# Fitting a nanobody to a bacterial GIY-YIG domain

A tyrosine on one of the target's strands lies where a nanobody's binding loops converge. That target is a bacterial GIY-YIG domain-containing protein, possibly just one domain of it. Every structure and outcome here is a computed prediction, and none comes from an experiment.

Target sequence: MNYVYILKCVDGTLYTGWTNNLEKRLKAHSSGKGAKYTRCRLPVELVYYEVYEDKISAMKREYEIKKLKRNEKLELIKK

Starting nanobody: QVKLQESGGGLVQPGESLTLSCAVSVRDFSIYILGWYRQAPGKQREMVASIFPGGTTNYLDSVKGRFTVSRDNTKNTVKLQMNSLKPEDTAIYYCNADARLYGRRYNYWGQGTQVTVSS

Predicted complex (target, then binder):
Amino acid sequence: MNYVYILKCVDGTLYTGWTNNLEKRLKAHSSGKGAKYTRCRLPVELVYYEVYEDKISAMKREYEIKKLKRNEKLELIKK
Amino acid sequence: QVKLQESGGGLVQPGESLTLSCAVSVRDFSIYILGWYRQAPGKQREMVASIFPGGTTNYLDSVKGRFTVSRDNTKNTVKLQMNSLKPEDTAIYYCNADARLYGRRYNYWGQGTQVTVSS
């Protein structure tokens, strides 16, 4: 399974990523071994995710979500 | 056919413990957020505890330190360990499973199990 996810950082900013192993990826983020963006903004919280069986669909969706404005991302999180 | 079946409810004295269990017959159990909700008579249903696929947990403030949610992805179960029970914990407790797969939301509820803490 492929996960497209949004993290809420300590400064309130939102980070979008994808992974095929959500538990391992969240541990990496929380331990400071994740992305450069999140390392300076710990702690982070998983606030949204979507699931896809194939990588291509997940990568397309990650790209789409990254282009959303903040208010549009917040609308996803609410739903 | 999807089924969520809660068990482990009952009548207890203040300060006692209960373990709720929910058997969840979904495909791909590991992709779901699993949660416990409760509803007391005359009150709105409230989230008590949740656990994400990545293992992140969330708790209602009034149960933090007393309740622990866990999941077993091999047995397709979610459990709620309830310690130091109080009369205000009296409610019907519901199991929930929620995920989005290819943009479609799959949201399932159990029928509930009664927890009663005598006053």
């Amino acid at each position: 399974m492929n996960y497209v996810y949004i993290l809420k950082c300590v400064d309130g900013t939102l980070y979008t990523g994808w992974t095929n192993n959500l538990e391992k990826r969240l541990k990496a983020h929380s331990s400071g071994k994740g992305a450069k963006y999140t390392r300076c903004r710990l702690p982070v919280e998983l606030v949204y995710y979507e699931v896809y069986e194939d990588k291509i669909s997940a990568m397309k969706r990650e790209y789409e979500i990254k282009k959303l404005k903040r208010n549009e991302k917040l609308e996803l999180i609410k739903k | 056919q999807v089924k969520l079946q809660e068990s482990g409810g009952g009548l207890v004295q203040p300060g006692e413990s209960l373990t709720l269990s929910c058997a969840v017959s979904v495909r791909d159990f590991s992709i779901y957020i699993l949660g416990w909700y409760r509803q007391a008579p005359g009150k709105q249903r409230e989230m008590v505890a949740s656990i994400f696929p990545g293992g992140t947990t969330n708790y209602l403030d009034s149960v933090k330190g007393r309740f622990t949610v866990s999941r077993d992805n091999t047995k397709n179960t979610v459990k709620l360990q309830m310690n130091s029970l109080k009369p205000e914990d009296t409610a019907i407790y519901y199991c929930n499973a929620d995920a989005r797969l290819y943009g479609r939301r799959y949201n399932y509820w159990g029928q509930g199990t009664q927890v009663t803490v005598s006053s």

Residues are numbered sequentially along each chain, not by an antibody scheme. The tyrosine is target Tyr49, touched by the binder's Ile31 and Ile33 in CDR1 and Phe52 and Pro53 in CDR2. In CDR3, Arg100 and Tyr102 form backbone hydrogen bonds with target Val51. Mutations are always in the binder, and each variant is built on and compared with the template, the best design so far.

## Ile31Leu + Arg100Tyr

Is predicted binding better after Ile31Leu + Arg100Tyr, or not? It is far worse.

In the template, Ile31 rests against target Met1 and Val51, while Arg100 lies along target Tyr48 and Lys79. The variant cannot be placed reliably on the target. Leucine moves a branch point and tyrosine replaces a flexible cation with a ring, so either could be responsible.

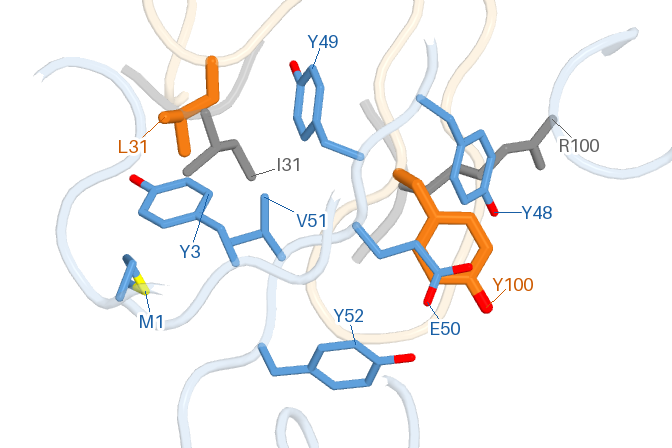
Ile31Leu + Arg100Tyr, with old side chains in gray, new ones in orange and target residues, including Met1, Tyr48 and Val51, in blue. These views use one predicted model apiece and draw its polar contacts as dashes; the discussion ignores those that don't recur across predictions.

## Leu101Lys + Tyr102Lys

Does Leu101Lys + Tyr102Lys leave predicted affinity intact? No, it drops.

Both CDR3 lysines form salt bridges with target Glu53, and the backbone bond from position 102 to target Val51 survives. However, the tyrosine's hydrogen bonds to target Glu53 and Asp54 vanish, as does its contact with target Tyr52. Exposed salt bridges may be poor compensation, since water competes for both charges.

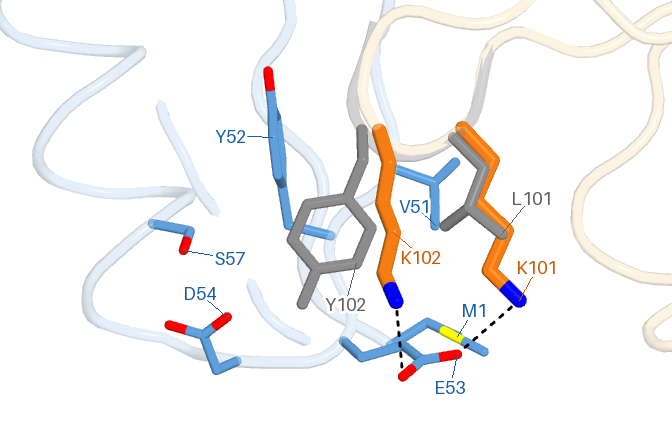
Leu101Lys + Tyr102Lys beside target Val51, Glu53 and Asp54.

## Pro53Asp + Arg100Ser

Which way does modelled binding move with Pro53Asp + Arg100Ser? Steeply downward.

No dependable binding arrangement emerges. Aspartate puts a charge where proline nestled against target Tyr3 and Tyr49, and serine lacks arginine's reach toward target Tyr48 and Lys79. Both are plausible costs, and this pair cannot separate them.

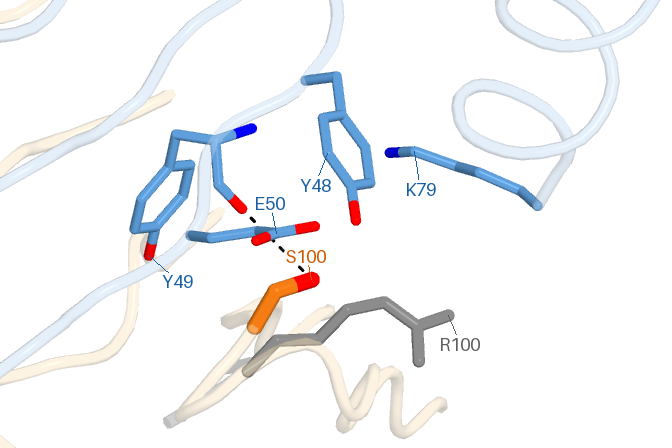
Arg100Ser near target Tyr48, Glu50 and Lys79.

## Tyr102Phe

Compare the Tyr102Phe variant with the template: which is predicted to bind more tightly? The template, by a wide margin.

Only a hydroxyl is removed, yet the model no longer settles on a complex. Tyr102 hydrogen-bonds to target Asp54 and to the target backbone at Glu53 and Asp54. This polar patch seems to need a hydrogen-bonding partner, which a bare ring cannot supply.

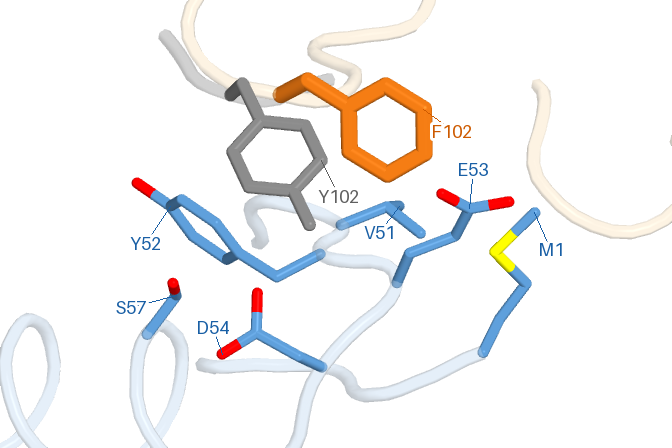
Tyr102Phe next to target Tyr52, Glu53 and Asp54.

## Ile31Val + Arg100Val

True or false: with Ile31Val + Arg100Val, the binder is no longer expected to bind as well as the template. True, it falls far behind.

The binder's position becomes uncertain. Valine trims one carbon from the side chain facing target Met1 and Val51, whereas at position 100 it removes both length and charge. The latter is the bigger chemical change, but this variant alone cannot assign blame.

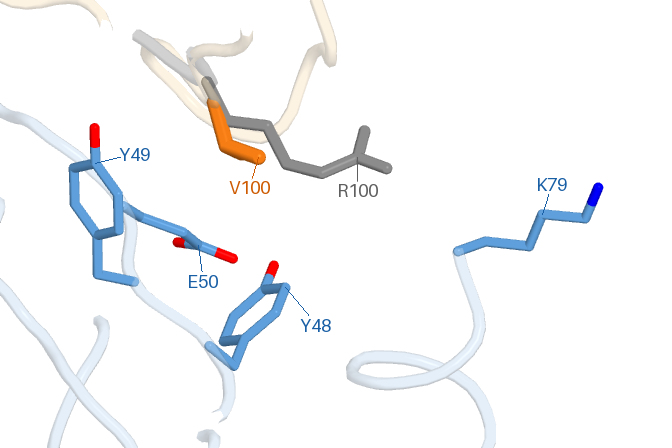
Arg100Val near target Tyr48 and Lys79.

## Pro53Phe

Does Pro53Phe improve predicted binding, or not? It makes it much worse.

The phenylalanine keeps proline's contacts with target Tyr3 and Tyr49 and adds target Leu22, while binder Gly54 and Thr56 gain hydrogen bonds to target Glu23. But binder Ile31 and Ile33 lose their backbone bonds to Tyr49. The larger ring probably shifts the loops, trading central contacts for peripheral ones.

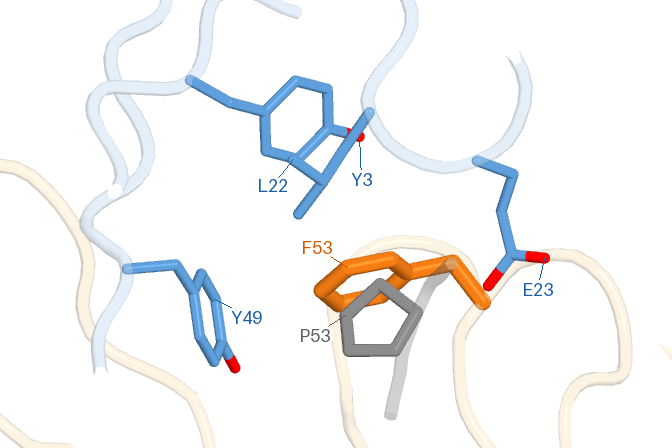
Pro53Phe among target Tyr3, Leu22, Glu23 and Tyr49.

## Ala99Gln + Leu101Trp

Is computed affinity preserved with Ala99Gln + Leu101Trp? No, it falls sharply.

In CDR3, glutamine only grazes target Tyr49, as alanine did. Tryptophan extends leucine's contact with target Val51 to Met1 and Glu53, while binder Asp28 leaves Met1. These contacts do not explain so large a decline.

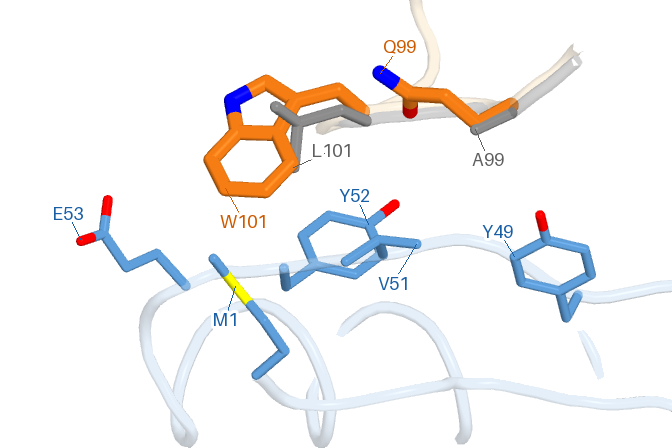
Ala99Gln + Leu101Trp with target Met1, Tyr49, Val51 and Glu53.

## Asp98Glu

In which direction does Asp98Glu move predicted binding? Nowhere; it stays about flat.

Either acid at this CDR3 position merely brushes target Tyr49. The charge is conserved, and the extra carbon finds nothing new to touch. The template keeps aspartate.

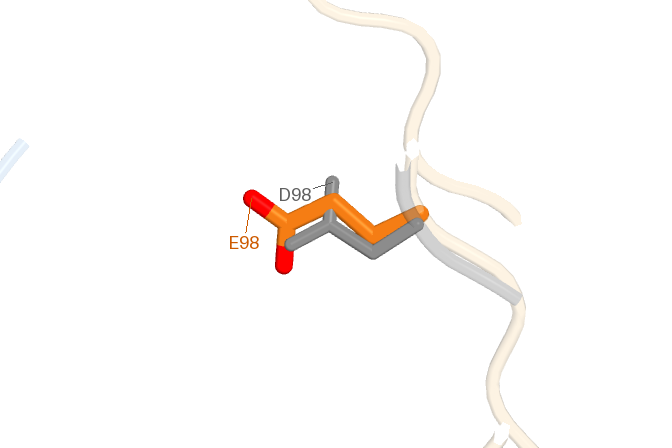
Asp98Glu, with no target residue close enough to be drawn.

## Ile33Phe + Leu101Gly

Which should bind more tightly in the model, the Ile33Phe + Leu101Gly variant or the template? The template, by far.

The variant yields no trustworthy complex. Ile33 both leans on target Tyr49 and forms a backbone bond with it, an arrangement a ring might crowd. Glycine, meanwhile, removes the side chain covering target Val51 and may loosen CDR3. Either could do the damage.

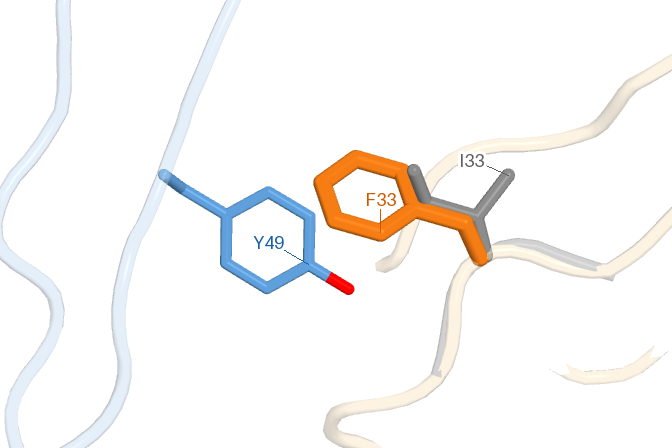
Ile33Phe beside target Tyr49, with the variant laid onto the template's pose.

## Tyr102Asn

True or false: Tyr102Asn weakens predicted binding. False; the variant is far better and becomes the template.

Asparagine gives up the contacts with target Tyr52 and Asp54. It keeps the backbone pairing with target Val51 and hydrogen-bonds to both the backbone and side chain of target Glu53. Elsewhere, binder Leu101 reaches target Met1, Arg100 slips off target Lys79, and Asp28 no longer sits near the like charge of Glu53.

A compact, neutral amide appears to suit this spot. That would fit the results with phenylalanine, which has no polar group, and lysine, which is long and charged.

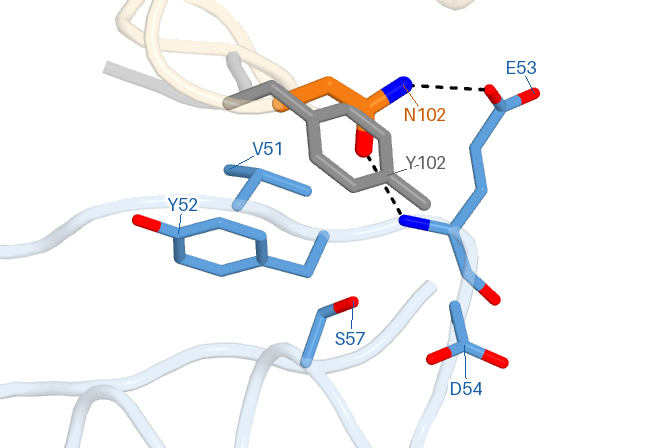
Tyr102Asn beside target Val51, Glu53 and Asp54.

## Gly54Asn

Is modelled binding better after Gly54Asn, or not? Not better; it is essentially unchanged.

Glycine in CDR2 hardly reaches the target helix carrying Glu23 and Leu26. Asparagine settles against target Leu22 and Glu23, but binder Ile31 loses target Met1. Gain and loss may cancel, and glycine stays.

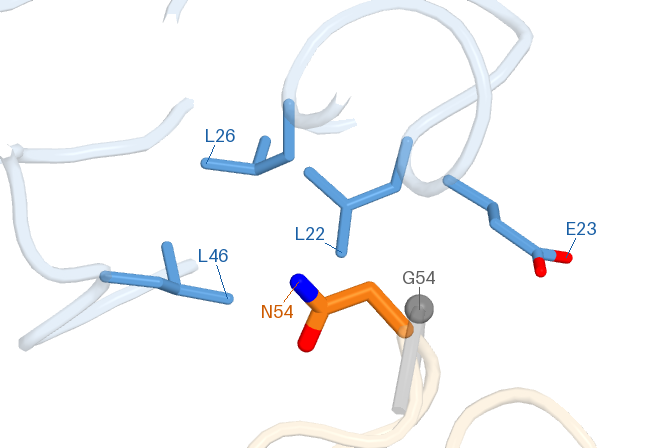
Gly54Asn facing target Leu22, Glu23 and Leu26.

## Arg100Trp

Does Arg100Trp leave expected affinity intact? No, it drops a long way.

In the current template, Arg100 lies against target Tyr48 and Glu50. Tryptophan keeps Glu50 and the backbone pairing with target Val51 but loses Tyr48, and binder Ile31 parts from target Met1. A slender, positive side chain probably fits between an aromatic ring and an acid better than a rigid, neutral one does.

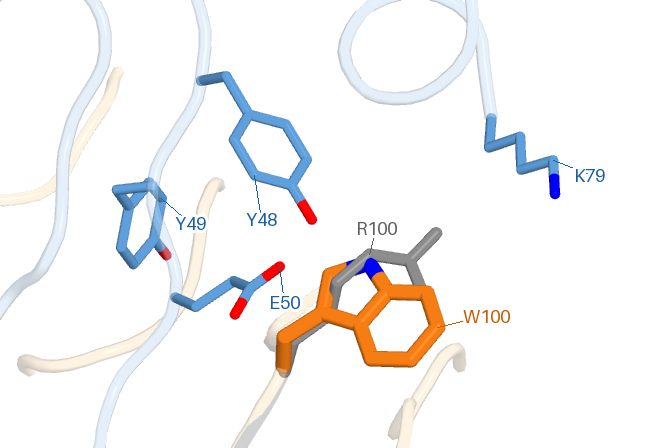
Arg100Trp near target Tyr48, Glu50 and Lys79.

## Ser30Lys + Arg100Lys

Where does predicted binding go with Ser30Lys + Arg100Lys? It holds roughly level.

Position 30 in CDR1 only skims target Tyr3, before and after. Lys100 maintains the contacts with target Glu50 and Val51 and hydrogen-bonds to target Tyr48. Unlike tyrosine, serine, valine and tryptophan, lysine shares arginine's flexibility and charge, which may be why it is tolerated. Neither mutation is kept.

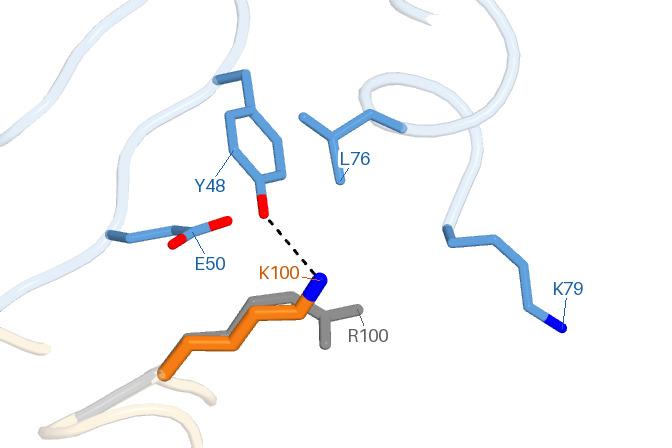
Arg100Lys with target Tyr48, Glu50 and Lys79.

## Gly54Thr + Leu101Ser

Compare Gly54Thr + Leu101Ser with the template: which has the tighter computed binding? The template does.

Threonine gains contact with target Leu22, Glu23 and Leu26. Serine, however, lets go of target Met1 and nearly of Val51. Binder Ile31 also loses Met1, Asn102 loses its bond to the side chain of target Glu53, and Asp28 returns near that acid. Thinner hydrophobic cover could be the cause, though the mutations are not tested apart.

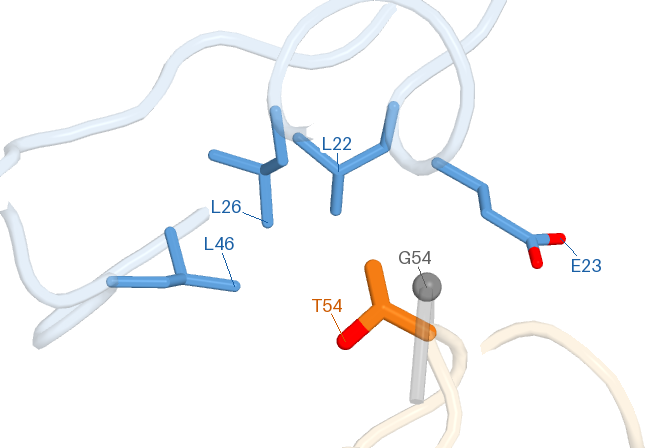
Gly54Thr against target Leu22, Glu23 and Leu26.

## Ile31Glu

True or false: with Ile31Glu, the binder is predicted to hold the target less well. True, much less well.

Glutamate hydrogen-bonds to target Tyr3 and retains the contacts with target Val51 and Tyr49, but both it and binder Asp28 lose target Met1. Stripping water from a carboxylate beside a hydrophobic patch likely costs more than the new bond repays.

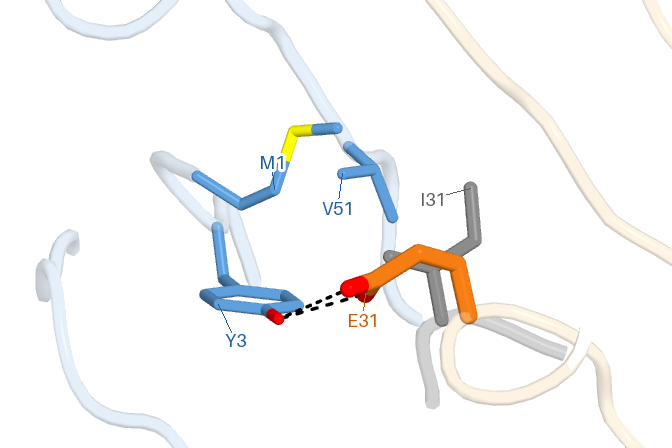
Ile31Glu among target Met1, Tyr3 and Val51.

## Arg105Lys

Does Arg105Lys make predicted binding better, or not? It is about the same.

Neither side chain at this CDR3 position makes lasting contact with the target, and the charge is conserved, so the interface has little to respond to. Arginine remains.

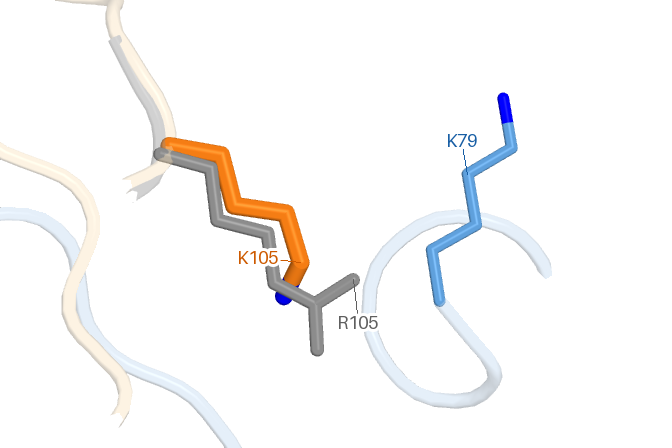
Arg105Lys with target Lys79.

## Ile31Arg

Does modelled affinity survive Ile31Arg? No, it declines steeply.

The model finds no convincing placement for this variant. Opposite charges have now both fared badly in place of isoleucine, suggesting that the surface formed by target Met1 and Val51 prefers a compact nonpolar partner.

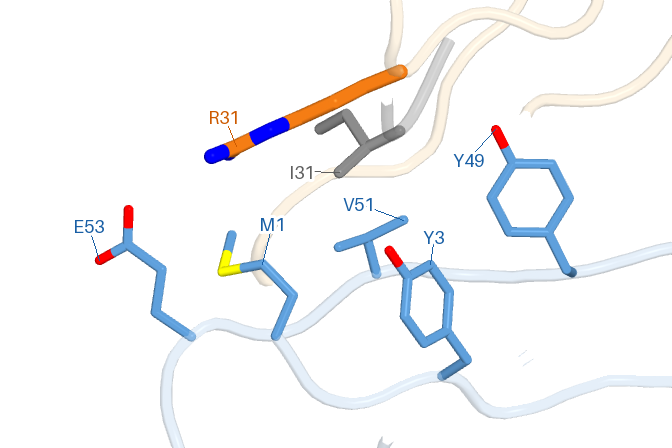
Ile31Arg near target Met1, Tyr49 and Val51.

## Ile31Val

Which way does expected binding move with Ile31Val alone? Neither way, to any real extent.

Valine, nonpolar and branched like isoleucine, still touches target Met1 and Val51 and keeps the backbone bond to target Tyr49. Binder Asp28 moves near target Glu53 without evident penalty. This points to Arg100Val as the likelier problem in the earlier pair, although the template has changed since. Isoleucine is retained.

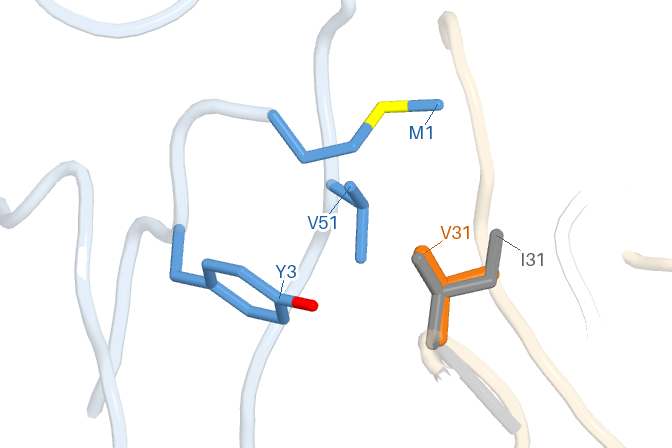
Ile31Val beside target Met1, Tyr3 and Val51.

## Ile33Leu + Ala99Val

Set Ile33Leu + Ala99Val against the template: which is predicted to bind more tightly? The variant, and both mutations are carried forward.

Leucine preserves isoleucine's contact and backbone bond with target Tyr49. Valine presses against target Tyr49 and Val51, where alanine scarcely reached. Binder Asp98 gains a backbone bond to Tyr49, while Leu101 releases target Met1. A snugger hydrophobic fit is a reasonable explanation, but the credit belongs to the pair.

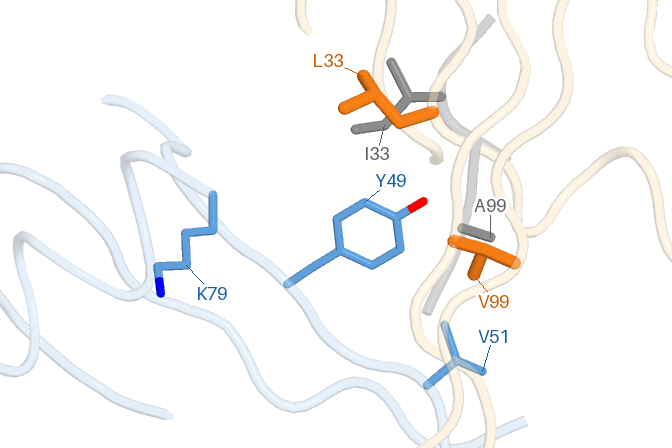
Ile33Leu + Ala99Val around target Tyr49 and Val51.

## The resulting design

The best design carries Ile33Leu + Ala99Val + Tyr102Asn. Its predicted binding is far better than that of the starting nanobody, and its interface is modelled with confidence.

Final nanobody: QVKLQESGGGLVQPGESLTLSCAVSVRDFSIYLLGWYRQAPGKQREMVASIFPGGTTNYLDSVKGRFTVSRDNTKNTVKLQMNSLKPEDTAIYYCNADVRLNGRRYNYWGQGTQVTVSS

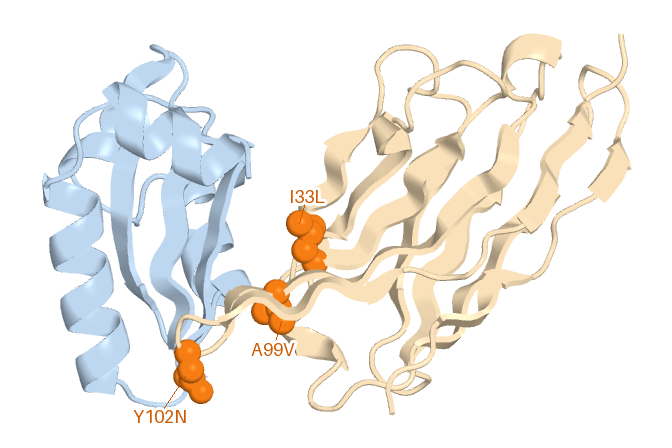
The whole final complex, with the target in pale blue, the binder in pale orange and the side chains that differ from the start as orange spheres.

## What this target wants

The predictions favor a binder anchored on target Tyr49 and Val51. Binder residues 31, 33 and 98 make backbone hydrogen bonds to Tyr49, and residues 100 and 102 pair with the backbone of Val51.

Around these bonds, they favor nonpolar side chains of modest size: isoleucine or valine at binder position 31, leucine at 33 together with valine at 99, and proline at 53. Binder Leu101 covers target Val51, and every variant replacing it does worse, though always alongside another mutation. Binder Phe52, never varied, lies against target Leu46, Val47 and Tyr49.

The polar positions are selective too. The predictions favor a long, flexible cation at binder position 100, beside target Tyr48 and Glu50, and a small hydrogen-bonding amide at 102, facing target Glu53. The individual changes at binder positions 54, 98 and 105 make little difference.

The predictions argue against charge at binder position 31, bulky rings at 53 and 100, and a purely nonpolar ring at 102. They also discourage gaining contacts at the rim at the expense of the backbone bonds along the target's strand.